Student: Which surface does this nanobody cover on its target, the MIF-like protein mif-2 from Strongyloidea?

The target sequence is MNKPKSRILIEVYAGQRMTHGGSRNPVVAFKIESIGSLSAEDNIRHTEKITHLCQEVFHVPKDKVVISYFDMKPIHVGFNGTTVAAATL

The starting nanobody is QVQLQESGGGLVQAGGSLRLSCAASGRISILIFMAWFRQTPGKEREFVAAIFWSRGSPLYADSVKGRLTISRGNAKNTVSLQMNVLKPDDTAVYYCAADVFEDGDFDLYWGQGTQVTVSS

In silico complex, binder last:
Amino acid sequence: MNKPKSRILIEVYAGQRMTHGGSRNPVVAFKIESIGSLSAEDNIRHTEKITHLCQEVFHVPKDKVVISYFDMKPIHVGFNGTTVAAATL
Amino acid sequence: QVQLQESGGGLVQAGGSLRLSCAASGRISILIFMAWFRQTPGKEREFVAAIFWSRGSPLYADSVKGRLTISRGNAKNTVSLQMNVLKPDDTAVYYCAADVFEDGDFDLYWGQGTQVTVSS
Repeated sequence: MNKPKSRILIEVYAGQRMTHGGSRNPVVAFKIESIGSLSAEDNIRHTEKITHLCQEVFHVPKDKVVISYFDMKPIHVGFNGTTVAAATL
Repeated sequence: QVQLQESGGGLVQAGGSLRLSCAASGRISILIFMAWFRQTPGKEREFVAAIFWSRGSPLYADSVKGRLTISRGNAKNTVSLQMNVLKPDDTAVYYCAADVFEDGDFDLYWGQGTQVTVSS
């Protein structure tokens, strides 16, 4: 029996060099919603990888990268007219 | 694995325009961004522009701001770079890159590059 695929949503909000008056507003913000794969240890690893990628590739300093994690239960996600929980029974 | 194919490079006179395109193919779970980099001989690869896939949010290097426009293409997993008012300094090999998230990992893929030459 195959496990159902995780429901993962990754939204990225990127700004053009938007630091006004020494503001700490993020240049890149991630919103990650997933059923699973967002344990405390997972999120440390994700944050390290995403922050490193932004620094190496885009030259965005780490204090300008913000990530919000939302660990969802199957009952909290609706898709295709039902909840994920109901579809996997 | 993800493969990237660039197209649209070539020779153009200064002040002219080119449109680069890149298509990502293969097994793509969640596309995070596609981007353009460029490299001249003897120099490090330079970030040009990126577009984050979830909302189509662009990010530009200061050196190209206002002249180059990155956008998602009409075809699936395709990015375009509109290059206007080209200068000889824009001469470089342009590389497409894509970042993909699958099974808790971020992986960065690179294309083979396409030559852009801007003559005086």

Tutor: It covers a strand running from the target's Ile8 toward Gln16, and a helical face that includes charged Arg45 and Lys49 and hydrophobic Ile50, Leu53 and Phe58. Numbering is sequential along each chain, without an antibody scheme. Every structure and binding outcome here is a prediction from modelled complexes, not a measurement.

Student: What does Pro58Lys do in the binder's CDR2?

Tutor: Predicted affinity stays about the same. Proline's backbone hydrogen bonds to the target's Gln16, whereas lysine finds no lasting partner. Elsewhere, the binder's Leu59 gains contact with Ala14, and its Gly104 loses a backbone hydrogen bond to Arg45.

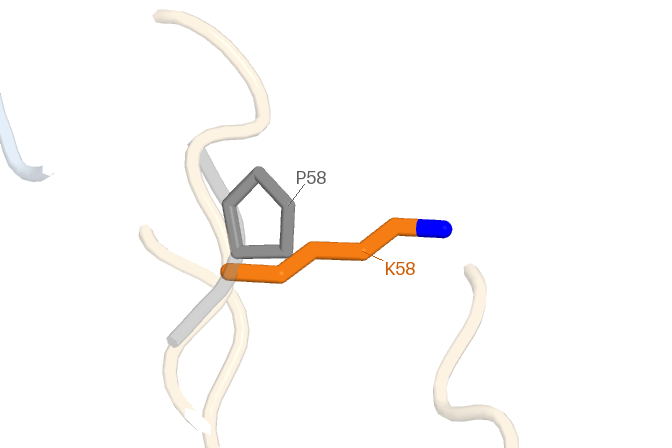
Pro58Lys, with the old side chain gray and the new one orange; target residues, blue in these close-ups, are too distant to appear here. The close-ups each come from a single predicted structure, whose polar contacts are dashed; a bond that most other predictions lack is treated as absent in the text.

Student: And Pro58His?

Tutor: It ranks level with the baseline. Histidine gives up the Gln16 bond and only grazes the target's Ala14 and Gly15, while the binder's Ser57 gains a hydrogen bond to the Val12 backbone and Leu59 reaches Ala14. Proline stays, though it seems replaceable.

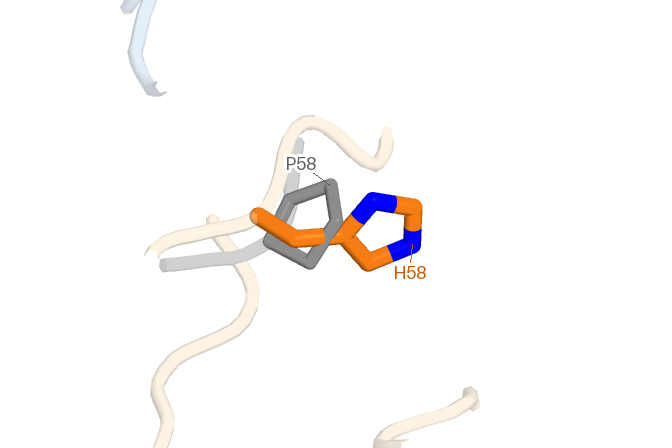
Pro58His, with no target residue near enough to draw.

Student: What about Phe33Leu in CDR1?

Tutor: Computed binding goes down. Phenylalanine rests against the target's Leu53 and Phe58, and with leucine the complex cannot be modelled reliably. The smaller side chain may underfill this hydrophobic patch, but that is an inference.

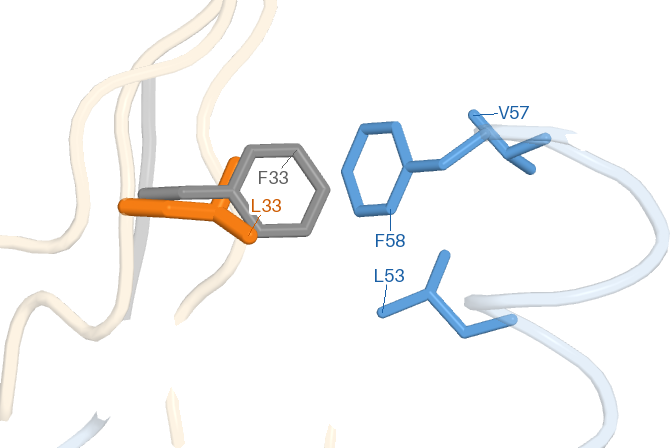
Phe33Leu beside the target's Leu53, Val57 and Phe58.

Student: How does Asp99Thr fare in CDR3?

Tutor: The modelled interaction is about as strong as before. Threonine settles against the target's Leu53, which aspartate only brushes, but the binder's Gly104 and Asp105 lose their hydrogen bond and salt bridge to Arg45. Gain and loss may cancel.

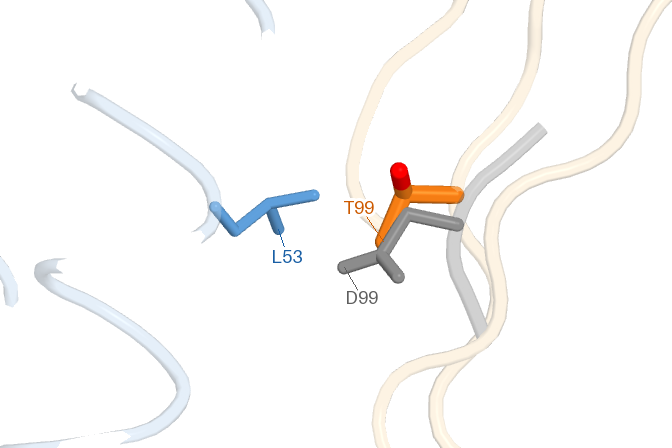
Asp99Thr beside the target's Leu53.

Student: What happens with Ile32Leu in CDR1?

Tutor: Predicted affinity hardly moves. Leucine keeps isoleucine's contact with the target's Ile10 and adds Phe30. The binder's Phe52 also reaches Phe30, and its Phe106 gains a backbone hydrogen bond to Lys49, so added contacts alone need not improve the ranking.

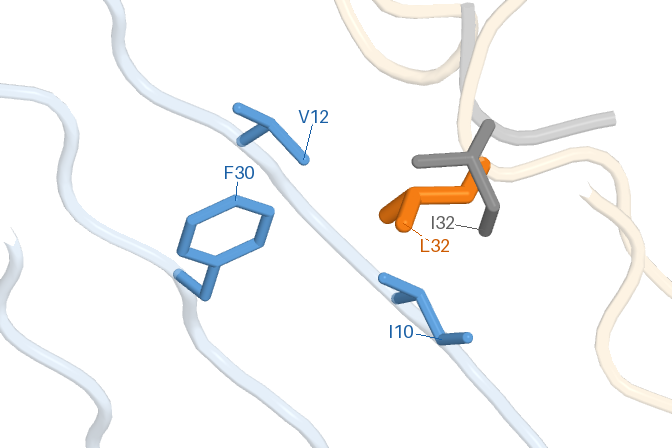
Ile32Leu with the target's Ile10, Val12 and Phe30.

Student: And Phe33Tyr?

Tutor: This variant ranks alongside the baseline. Tyrosine lies against the target's Leu53 and Phe58 just as phenylalanine does. Taken with the leucine result, this suggests that the ring matters and a hydroxyl is merely tolerated.

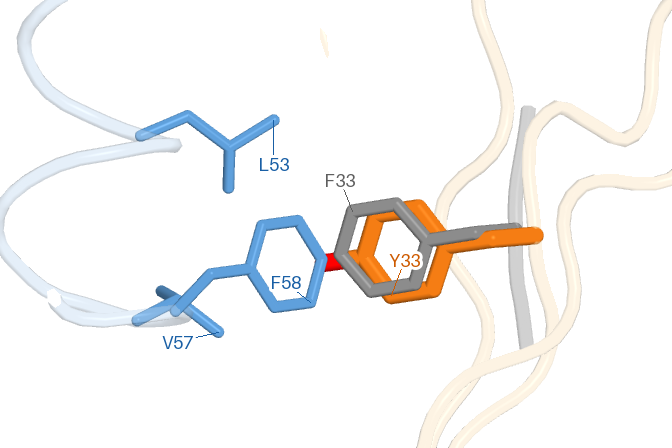
Phe33Tyr beside the target's Leu53, Val57 and Phe58.

Student: What does Ser57Tyr do in CDR2?

Tutor: Computed binding is essentially unchanged. Serine already touches the target's Ala14, and tyrosine keeps that contact while adding a hydrogen bond to its backbone. The baseline is still the starting design.

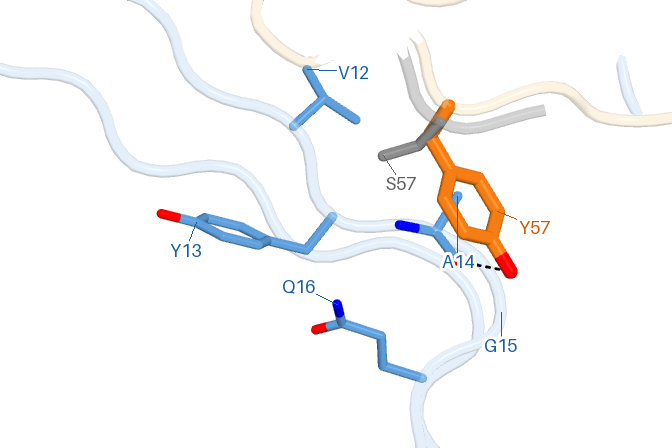
Ser57Tyr along the target's strand from Val12 to Gln16.

Student: And Ser57Asp?

Tutor: It ranks better and becomes the baseline. Aspartate also keeps serine's contact with the target's Ala14 and hydrogen bonds to its backbone. Since tyrosine does the same, contacts alone don't explain the gain. A short, charged side chain may simply suit this strand edge better.

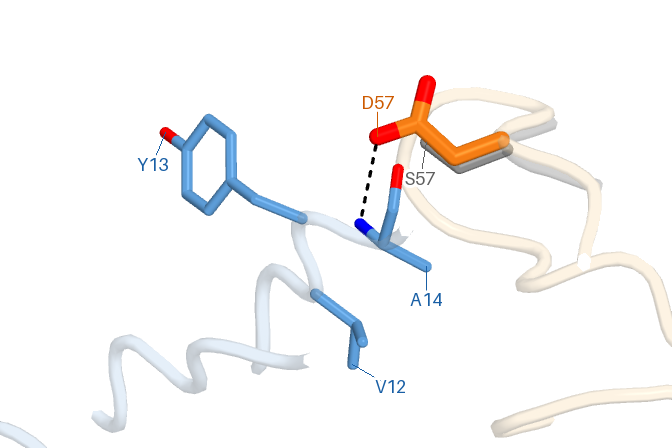
Ser57Asp with the target's Val12, Tyr13 and Ala14.

Student: On that baseline, what about Arg55Gly in CDR2?

Tutor: The variant is expected to be a weaker binder. Arginine lies against the target's Tyr13, while the glycine version yields no trustworthy arrangement of the complex. Removing the side chain probably costs that packing, and may loosen the loop too.

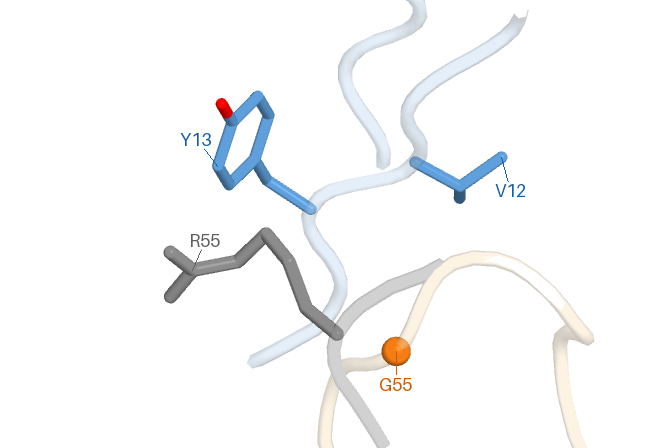
Arg55Gly near the target's Val12 and Tyr13.

Student: And next door, Ser54Gly?

Tutor: Predicted affinity is lower. Serine touches the target's Glu11 and hydrogen bonds to the Val12 backbone. With glycine, the binder's placement is uncertain, so I can only infer that serine helps secure CDR2 to the strand.

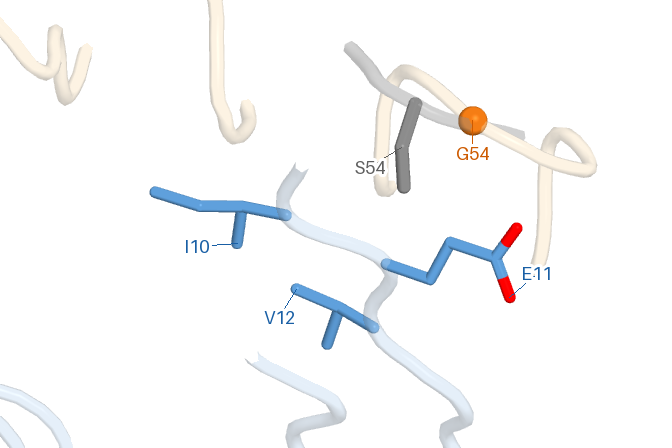
Ser54Gly facing the target's Ile10, Glu11 and Val12.

Student: How does Ser54Asp compare with the baseline?

Tutor: The modelled interaction gets weaker. Aspartate touches the target's Ile10 and Glu11, but loses the Val12 hydrogen bond and brings its negative charge close to that of Glu11. Repulsion is plausible, and neither replacement here has serine's hydroxyl. Serine stays.

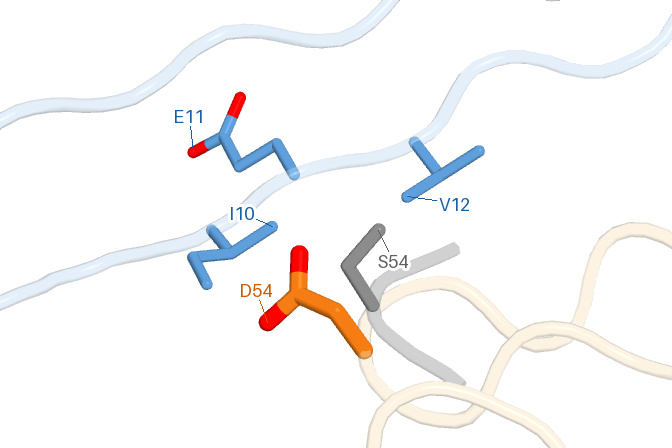
Ser54Asp facing the target's Ile10, Glu11 and Val12.

Student: What comes of Gly104Asn in CDR3?

Tutor: Computed binding goes up, and the mutation joins Ser57Asp in the baseline. Glycine offers only a backbone hydrogen bond to the target's Arg45. Asparagine keeps it and adds hydrogen bonds to Asp42 and His46, and its amide, both donor and acceptor, likely suits this polar stretch of helix. Nearby, the binder's Phe101 gains contact with His46, while Phe106 reaches Ile10 and forms a backbone hydrogen bond to Lys49.

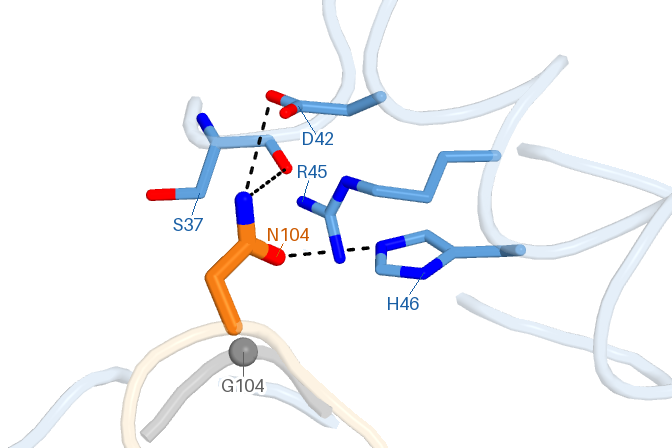
Gly104Asn among the target's Ser37, Asp42, Arg45 and His46.

Student: What about Asp99Trp?

Tutor: This variant is expected to be a stronger binder, so it is carried forward. Where aspartate only skims the target's Leu53, tryptophan presses against both Ile50 and Leu53. A broad ring probably covers this hydrophobic surface better than a small charged group can. Threonine, tried on an earlier baseline, reaches only Leu53.

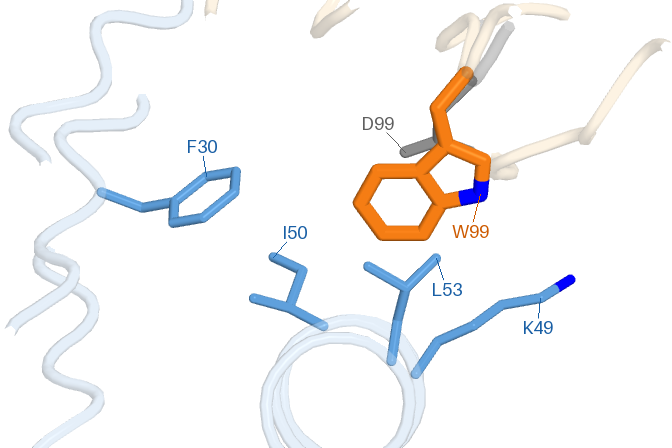
Asp99Trp with the target's Phe30, Lys49, Ile50 and Leu53.

Student: And Arg55His?

Tutor: There is no real change in predicted affinity. Histidine keeps the contact with the target's Tyr13, hydrogen bonds to it and touches Glu11. Arginine stays, but given the glycine result, what seems to count is having a side chain against Tyr13.

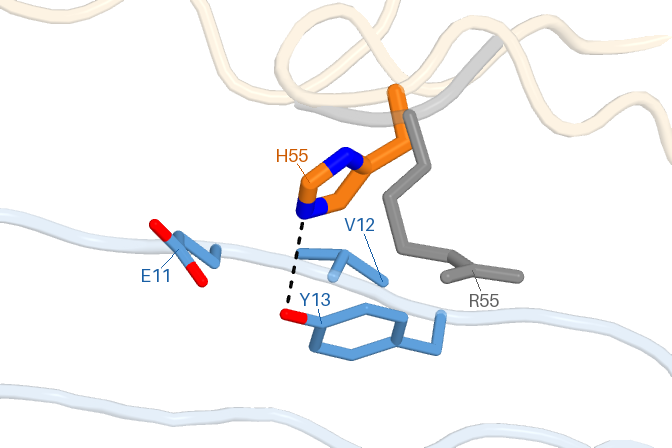
Arg55His with the target's Glu11, Val12 and Tyr13.

Student: How does Ile32Val do?

Tutor: It ranks about the same, and isoleucine is retained. In this baseline, isoleucine touches the target's Ile10 and Phe30. The shorter valine keeps only Phe30, but the binder's Ile30 picks up Ile10, which may compensate.

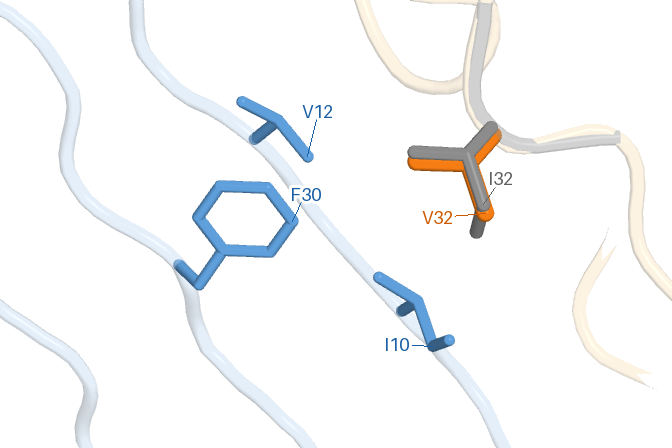
Ile32Val with the target's Ile10, Val12 and Phe30.

Student: What does Trp99Gly do?

Tutor: Predicted affinity is far lower. Tryptophan's contacts with the target's Ile50 and Leu53 vanish, glycine makes no stable contact in their place, and the binder's Ile32 loses touch with Phe30. That supports the idea that the ring fills a hydrophobic space, and it may steady its neighbours too.

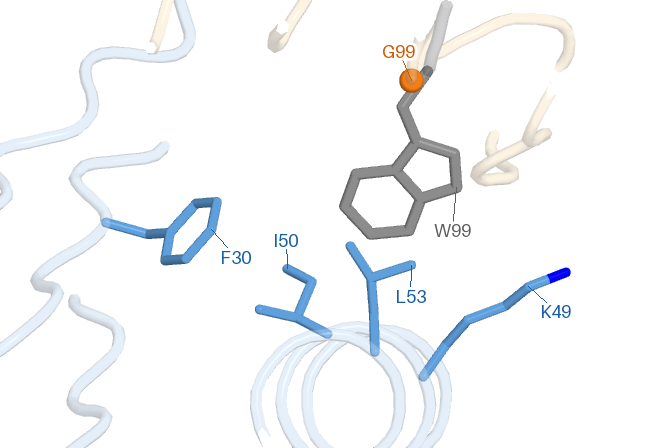
Trp99Gly with the target's Phe30, Lys49, Ile50 and Leu53.

Student: Which design is best overall?

Tutor: The one carrying Ser57Asp, Gly104Asn and Asp99Trp. It ranks far better than the start, and its interface is predicted with confidence.

Its sequence is QVQLQESGGGLVQAGGSLRLSCAASGRISILIFMAWFRQTPGKEREFVAAIFWSRGDPLYADSVKGRLTISRGNAKNTVSLQMNVLKPDDTAVYYCAAWVFEDNDFDLYWGQGTQVTVSS

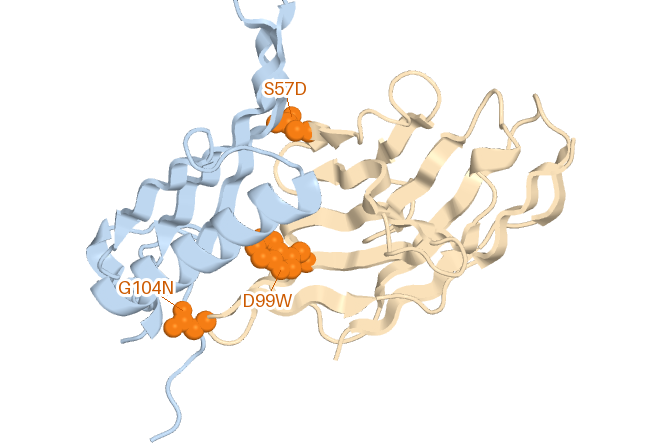
The whole final complex, with the target pale blue, the binder pale orange and the side chains that differ from the start as orange spheres.

Student: So what does this target want from a binder?

Tutor: The predictions favor aromatic bulk against the hydrophobic helical face: tryptophan at binder position 99 for the target's Ile50 and Leu53, and phenylalanine or tyrosine at 33 for Leu53 and Phe58. The binder's Phe37, Phe47, Phe52, Phe101 and Phe106 supply further packing, though no variant tests them.

At the polar end of that face, they favor asparagine at binder position 104 for the target's Asp42 and His46, beside the binder's untested Asp105, which forms salt bridges with Arg45 and Lys49. Along the strand, they favor serine at 54 and aspartate at 57, both bonding to target backbone, with arginine or histidine at 55 against Tyr13. Binder position 32 accepts isoleucine, leucine or valine, and 58 tolerates lysine or histidine.

The choices to avoid, by these predictions, are glycine at 54, 55 or especially 99, leucine at 33, and a negative charge at 54 beside the target's Glu11.